The target was a DUF5811 family protein from Halobacteriales.

Target sequence: MHGNTPYTGPSEDADLSSEQLRTLQNDVASVTEQTRALLPDEFVVGSELTSRTDGTHGTVSVQPPVGRVISTGVPTDASDEEHSDLAHELAAGAALQVKRAISDVDPTAG

Starting nanobody (VHH), numbered sequentially along the chain: QVQLVESGGGLVQPGRSLRLSCAASGYISGLSVFAWYRQAPGKQRELVASIFLGGVTSYADSVKGRFTISRDNGKNTVYLQMNSLKPEDTAVYYCNVEDGDYWGQGTQVTVSS

Computed backbone of the complex, before any changes:
């Protein structure tokens, strides 16, 4: 018997089991640590678990030393390779935010 | 060469929604980053939202939670879903591809009673 039985009706959400929550925390931690490893210490990498009506979701975000926050969701079924891909894209996106912010002038139409 | 065509702008009342589209045509190489910018009269153009090939996104603080950027890689199209529109969202919205610095012609969004 798994913990996400639908017997309680359509409007009620099943709680995550302790094992499912631990797995999600590990997946989010994996992406977070890999992203942190790709960036200088001035970049702040953080994560958040959010309970929603459709389940618990994990998000990894990067606050660059200058520029806007960039973020992504972490699916619970993501492979180790997908974790690495997300981390690389987060790091590239964070670097782009710095590049945009260092340009004191908004992009202009040429 | 890449051409970008925005559509979906218009005149709407505050609190309503609009969905902008940006269709890209021509050769787009590598990992592209699409973005929406906007420029209000008398103001500098500002970044609104951006999206990477794999779905990593960033938003301006003024639109976070109200606007959603998305992309359909099969159609080379980027969307901006704009909810809970405010008069301060009035601007010409431009689509941009970071690779090669390509810009669309812009689409006007006017939020007014």
């Amino acid at each position: 018997m798994h913990g996400n039985t639908p017997y309680t009706g359509p409007s009620e959400d099943a709680d995550l089991s302790s094992e499912q929550l631990r797995t999600l925390q590990n997946d989010v931690a994996s992406v977070t640590e890999q992203t942190r490893a790709l960036l200088p210490d001035e970049f702040v990498v953080g994560s958040e678990l959010t309970s929603r009506t459709d389940g618990t979701h994990g998000t990894v975000s990067v606050q660059p030393p200058v520029g806007r926050v960039i973020s992504t969701g972490v699916p619970t079924d993501a492979s180790d390779e997908e974790h690495s891909d997300l981390a690389h894209e987060l790091a590239a996106g964070a670097a782009l935010q710095v590049k945009r912010a260092i340009s004191d002038v908004d992009p202009t139409a040429g | 060469q890449v051409q970008l065509v925005e559509s979906g702008g218009g005149l709407v009342q505050p609190g309503r929604s609009l969905r902008l589209s940006c269709a890209a045509s021509g050769y787009i190489s590598g990992l592209s980053v699409f973005a929406w910018y906007r420029q209000a009269p008398g103001k500098q153009r500002e970044l609104v939202a951006s999206i990477f090939l794999g779905g990593v996104t960033s938003y301006a603080d003024s639109v976070k939670g109200r606007f959603t950027i998305s992309r359909d890689n099969g159609k080379n199209t980027v969307y901006l879903q704009m909810n809970s529109l405010k008069p301060e969202d009035t601007a010409v919205y431009y689509c941009n591809v970071e690779d090669g610095d390509y810009w669309g012609q812009g689409t006007q969004v006017t939020v007014s009673s």

Every structure and binding outcome here was predicted by computation, and none was measured.

## Round 1: position 58

The first mutation was p.Ser58Asp, in the nanobody's CDR2. The starting design had no reliable placement on the target, so Ser58 had no assignable partners. The variant was about as good a predicted binder, and the start remained the incumbent. The added carboxylate left the placement unresolved.

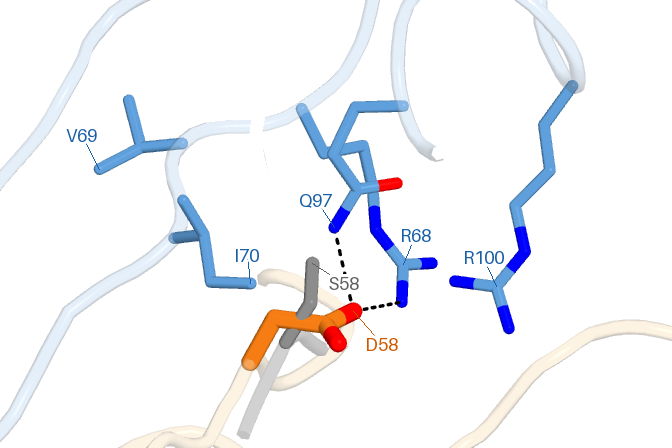
p.Ser58Asp, with the old side chain gray, the new one orange, and target residues including Val69, Ile70 and Gln97 blue. These views use one predicted model apiece and draw its polar contacts as dashes; some don't hold up in repeat predictions, and the text doesn't count them.

## Round 2: positions 35, 56 and 59

Next, p.Ala35Leu in CDR1 joined p.Val56Asp and p.Tyr59Arg in CDR2, all at positions without known contacts. The result was a poorer predicted binder. It too lacked a dependable pose, so contacts could not explain the decline.

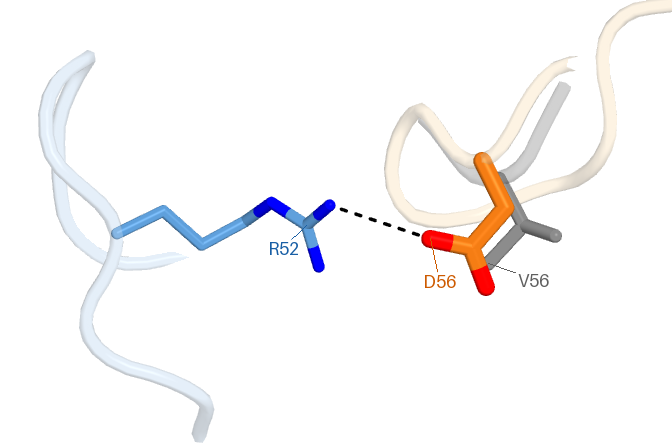
p.Val56Asp and target Arg52, with the old binder laid onto the new pose.

## Round 3: positions 50 and 59

The pair p.Ser50Tyr and p.Tyr59Asn added one aromatic ring to CDR2 and removed another, again with no established partners to lose. This gave a poorer predicted binder than the start. Its placement stayed uncertain, and neither mutation could be singled out.

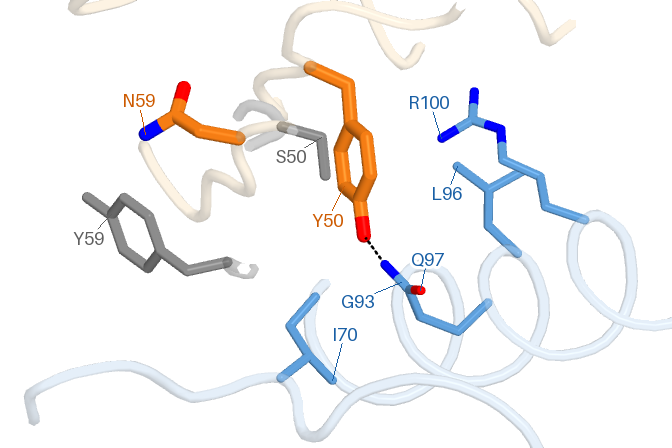
p.Ser50Tyr and p.Tyr59Asn, with target Ile70, Leu96, Gln97 and Arg100.

## Round 4: position 56

On its own, p.Val56Tyr enlarged a CDR2 valine whose contacts were still unknown. The variant was a poorer predicted binder. No convincing pose emerged, leaving excess bulk as only a tentative explanation.

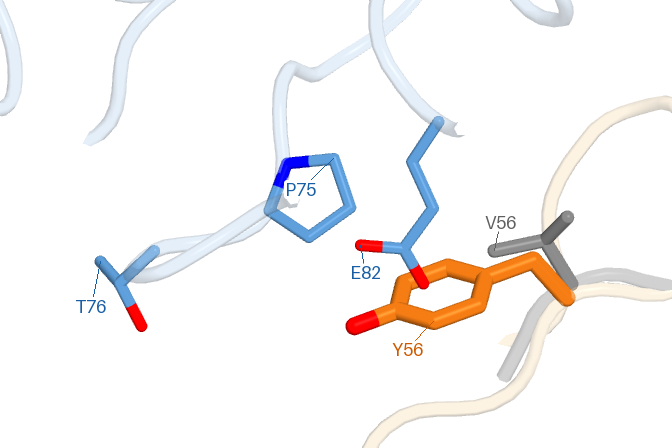
p.Val56Tyr and target Pro75, Thr76 and Glu82, with the old binder laid onto the new pose.

## Round 5: position 50

With p.Ser50Thr, a CDR2 serine of unknown contacts gained a methyl group. This made a better predicted binder, which became the incumbent. The nanobody now had a credible pose, in which Thr50 hydrogen-bonded to Arg100 on a target helix. Threonine's branching may have held the hydroxyl in a useful orientation, which neither serine nor the much longer tyrosine would ensure.

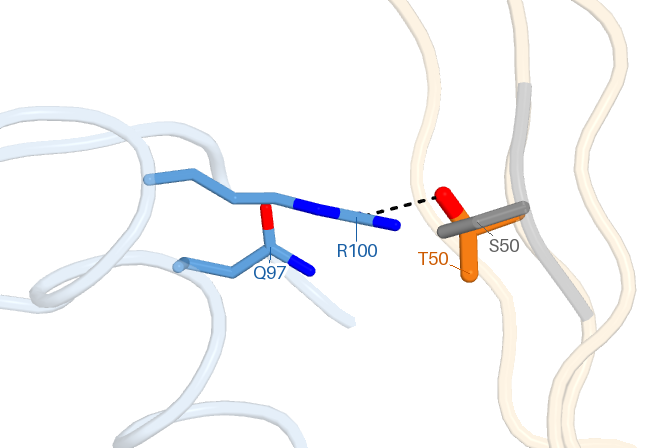
p.Ser50Thr, with target Gln97 and Arg100.

## Round 6: positions 56, 57 and 58

Three CDR2 neighbours changed together: p.Val56Thr, p.Thr57Phe and p.Ser58Thr. Val56 had rested against target Ile70, Thr72, Glu89 and Leu90, its backbone hydrogen-bonded to Glu89. Thr57 had paired backbone to backbone with target Ser71, while Ser58 touched target Ile70 and bonded to the Val69 backbone.

A far better predicted binder resulted, and all three were carried forward. Thr56 added hydrogen bonds to target Thr72 and Glu89, Phe57 kept the backbone pairing and also lay against Ser71, and Thr58 retained serine's contacts. Fuller packing along the target strand and threonine's preference for an extended backbone may have helped, although no mutation was isolated.

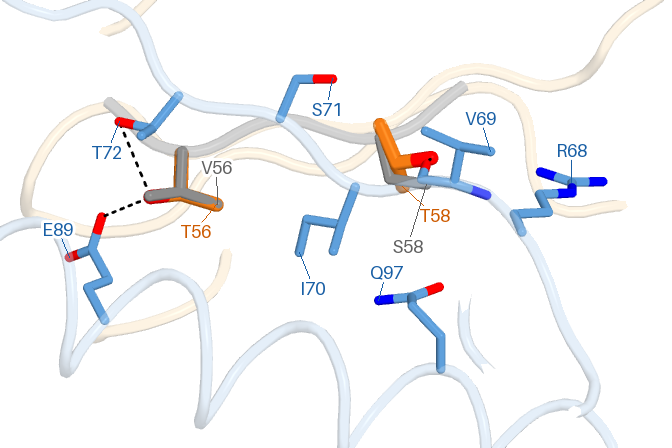
p.Val56Thr and p.Ser58Thr, with target Val69, Ile70, Thr72 and Glu89.

## Round 7: the same three positions

The mutations p.Thr56Tyr, p.Phe57Thr and p.Thr58Asp rewrote the segment that lay along target Val69 to Thr72 and reached Glu89. The variant was a far poorer predicted binder, with no reliable pose. Tyrosine may have been too large for the space between target strand and helix, consistent with round 4, but the other changes could also have contributed.

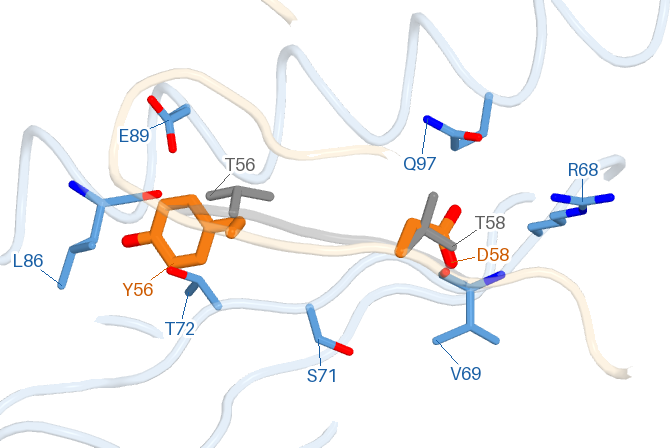
p.Thr56Tyr and p.Thr58Asp laid onto the incumbent's pose, with target Val69, Thr72, Glu89 and Gln97.

## Round 8: positions 52, 55 and 56

This round combined p.Phe52Tyr, p.Gly55Phe and p.Thr56Ala in CDR2. Phe52 had covered target Ile70, Glu89, Gly93 and Leu96, and both Thr56 and the Gly55 backbone had bonded to Glu89. Together they yielded a far poorer predicted binder that could not be placed with confidence. A hydroxyl on a largely nonpolar patch, or a ring replacing a loop glycine, might have been responsible; alanine's effect could not be separated.

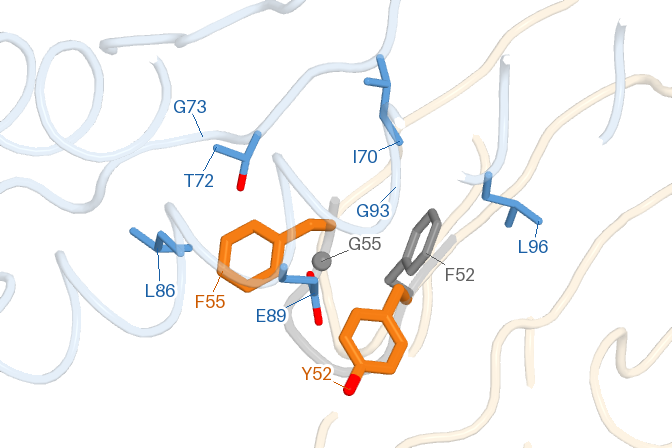
p.Phe52Tyr and p.Gly55Phe laid onto the incumbent's pose, with target Ile70, Glu89, Gly93 and Leu96.

## Round 9: positions 33, 55 and 56

In CDR1, p.Val33Ile altered a residue that only grazed target Leu96 and Arg100, while p.Gly55Ile and p.Thr56Gly altered two partners of target Glu89. This was a much poorer predicted binder, and the pose became uncertain. Moving the glycine along by one residue plausibly reshaped the backbone presented to Glu89.

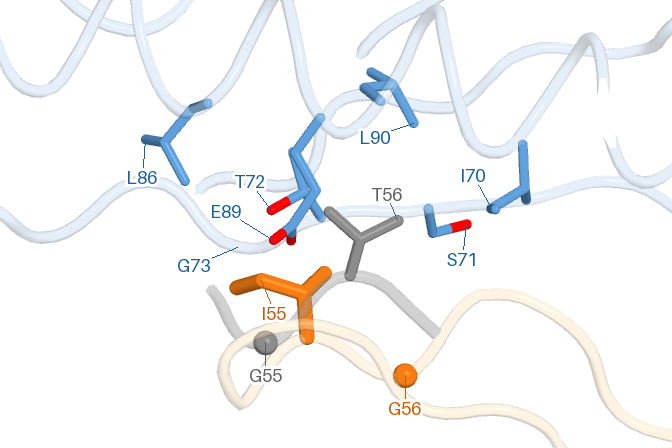
p.Thr56Gly and p.Gly55Ile laid onto the incumbent's pose, with target Ile70, Thr72, Leu86 and Glu89.

## Round 10: position 54

The lone mutation p.Gly54Asp replaced a CDR2 glycine whose backbone bonded to target Glu89. That sufficed to make a far poorer predicted binder, without a trustworthy pose. Aspartate probably brought negative charge too near the glutamate, or disfavored a backbone conformation that glycine adopts easily.

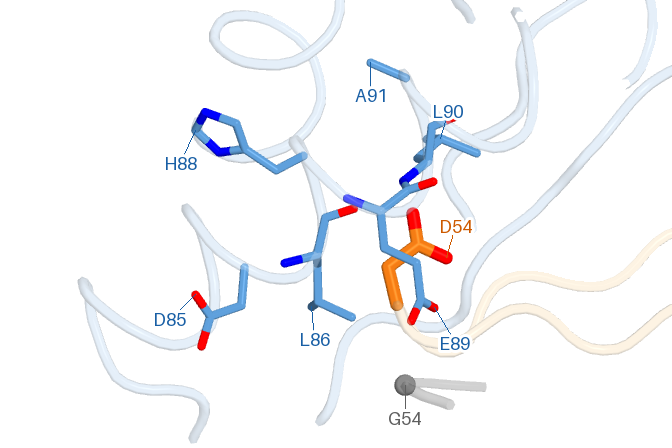
p.Gly54Asp laid onto the incumbent's pose, with target Asp85, His88 and Glu89.

## Round 11: positions 52, 55 and 98

Here p.Phe52Met and p.Gly55Leu came with p.Glu98Gly in CDR3. Phe52 had sat over target Gly93, Gly55 had bonded to target Glu89, and Glu98 had formed a salt bridge with target Arg100. The combination was a far poorer predicted binder and had no settled placement. Glycine could not supply the salt bridge, and leucine may have strained the loop; methionine could not be judged separately.

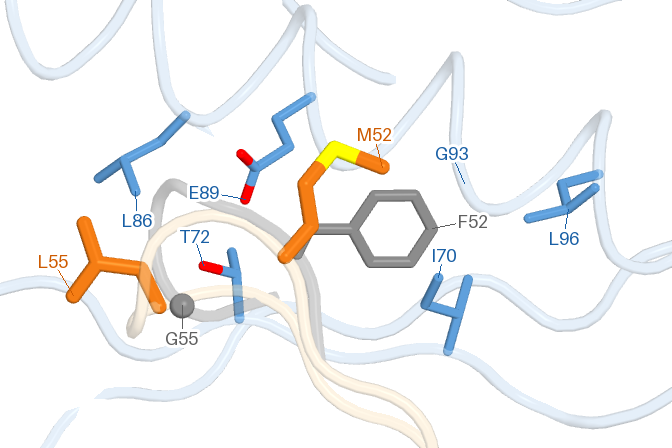
p.Phe52Met and p.Gly55Leu laid onto the incumbent's pose, with target Ile70, Glu89 and Gly93.

## Round 12: positions 52, 57 and 98

The set p.Phe52Tyr, p.Phe57Gly and p.Glu98Asp changed residues that had met the target at the Gly93 patch, Ser71 and Arg100, respectively. Out came a much poorer predicted binder, with no contacts firm enough to interpret. Glycine might have loosened the strand pairing, and the shorter aspartate might have fallen short of Arg100.

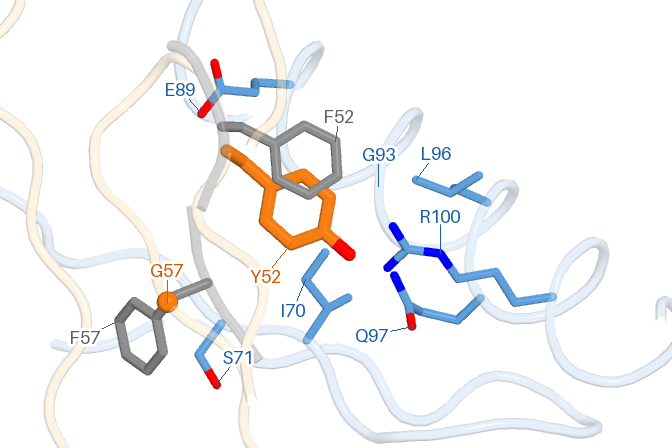
p.Phe52Tyr and p.Phe57Gly laid onto the incumbent's pose, with target Ile70, Ser71, Gly93 and Leu96.

## Round 13: positions 53, 56 and 59

Within CDR2, p.Leu53His and p.Tyr59His accompanied the reversion p.Thr56Val. Leu53 had brushed target Glu89, Tyr59 had brushed target Arg68, and Thr56 had bonded to target Thr72 and Glu89.

The variant was a far poorer predicted binder, though it retained a pose. Both histidines kept the light contacts, while Val56 still packed but lacked threonine's side-chain hydrogen bonds. Elsewhere, the bonds from framework Leu47 to target Arg68 and from Thr58 to target Val69 disappeared, suggesting a disturbance that extended beyond position 56.

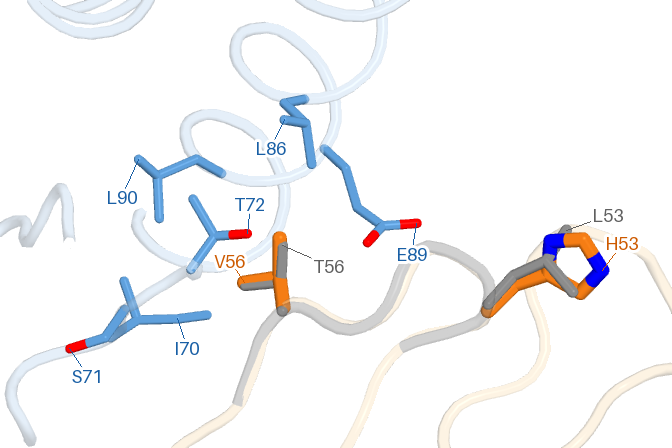
p.Thr56Val and p.Leu53His, with target Ile70, Thr72, Glu89 and Leu90.

## Round 14: positions 52, 53 and 98

With p.Phe52Gln, p.Leu53Asn and p.Glu98Asp, two hydrophobic residues by target Glu89 became amides and the partner of target Arg100 was shortened. These made a far poorer predicted binder whose placement was unresolved. Polar groups likely suited the patch around target Ile70 and Leu96 badly, and the salt bridge may also have suffered.

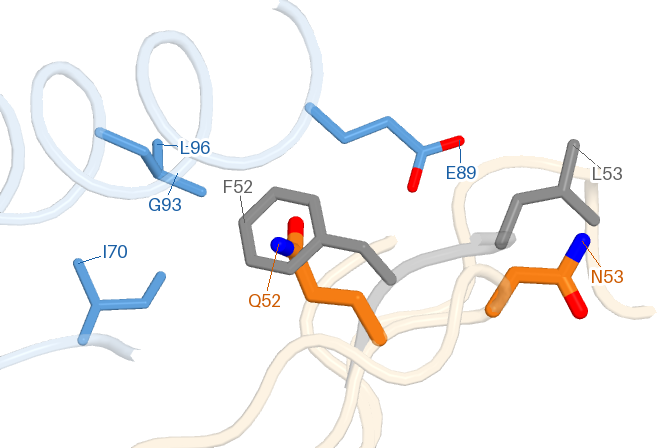
p.Phe52Gln and p.Leu53Asn, with target Ile70, Glu89, Gly93 and Leu96.

## Round 15: position 52

By itself, p.Phe52Arg replaced the ring lying on target Ile70, Glu89, Gly93 and Leu96. The arginine variant was a far poorer predicted binder and lacked a reliable pose. Despite the nearby glutamate, this surface apparently favored a nonpolar cover over a charge that would be costly to bury.

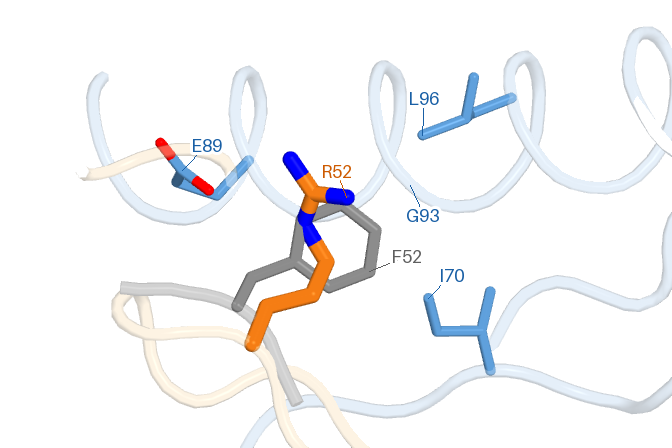
p.Phe52Arg, with target Ile70, Glu89, Gly93 and Leu96.

## Round 16: positions 52, 56 and 57

The mutations p.Phe52Met, p.Thr56Ser and p.Phe57Val trimmed side chains that had touched target Gly93, Ile70 and Ser71, respectively. The outcome was a much poorer predicted binder, with no dependable pose. Serine kept a hydroxyl at 56, so that group was evidently not enough; losing the ring at 57 may have mattered.

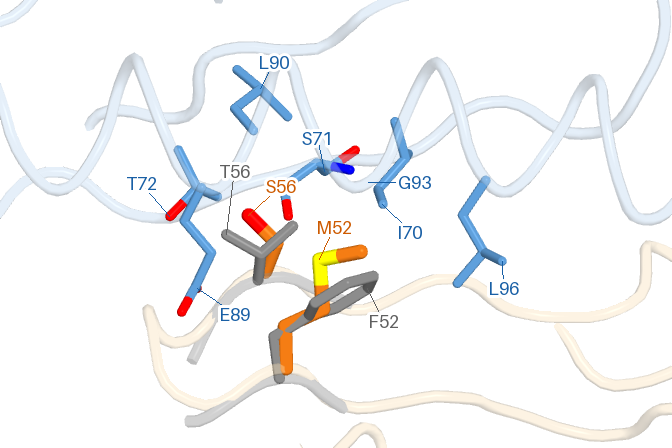
p.Thr56Ser and p.Phe52Met laid onto the incumbent's pose, with target Ile70, Thr72, Glu89 and Gly93.

## Round 17: positions 52 and 56

This round paired p.Phe52Met with p.Thr56Ala. Phe52 had contacted target Ile70, Glu89, Gly93 and Leu96, while Thr56 had leaned on target Ile70, Glu89 and Leu90 and bonded to Thr72 and Glu89.

The pair produced a far better predicted binder and the new incumbent. Met52 touched just target Glu89 and Gly93, and Ala56 kept its packing on Ile70 and Glu89 and the backbone bond to Glu89. Thr58 lost its bond to target Val69 but gained contact with Gln97. These sparser contacts did not readily explain the gain, though a flexible methionine and a small alanine may have let CDR2 settle more comfortably. Both had appeared in unsuccessful combinations, which shifted suspicion toward their companions in rounds 8, 11 and 16.

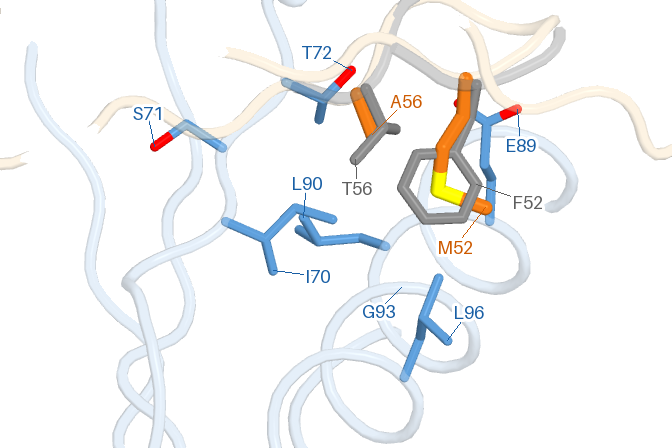
p.Thr56Ala and p.Phe52Met, with target Ile70, Thr72, Glu89 and Gly93.

## The design and the target's preferences

The best predicted binder overall came from round 17, far ahead of the start and with a confidently modelled interface. Relative to the start, it carried p.Ser50Thr, p.Phe52Met, p.Val56Ala, p.Thr57Phe and p.Ser58Thr.

Final sequence: QVQLVESGGGLVQPGRSLRLSCAASGYISGLSVFAWYRQAPGKQRELVATIMLGGAFTYADSVKGRFTISRDNGKNTVYLQMNSLKPEDTAVYYCNVEDGDYWGQGTQVTVSS

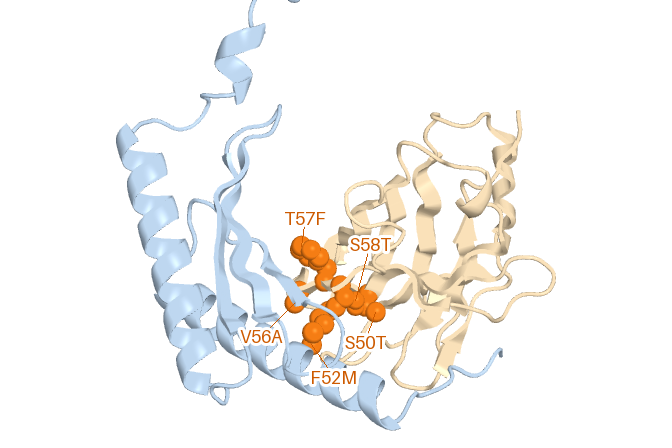
The final complex, with the target pale blue, the binder pale orange and side chains that differ from the start as orange spheres.

The predictions favored a CDR2 that gripped the target largely through its backbone. Binder Gly54, Gly55 and Ala56 bonded to Glu89 on the target helix, and Phe57 paired with Ser71 on the target strand. The preferred side chains were nonpolar at 52 and small at 56, best as methionine with alanine, alongside phenylalanine at 57 and threonine at 58. Threonine at 50 was the only gain traced to a single mutation. Outside CDR2, binder Glu98 supplied an acid for target Arg100, and framework Leu47 lay against target Arg68 and Arg100.

The predictions disfavored aspartate at 54, arginine at 52 and, in the starting design, tyrosine at 56, each tested alone. On the weaker evidence of combined mutations, they also argued against polar groups at 52, bulk at 55, removing the ring at 57, and shortening or removing the acid at 98.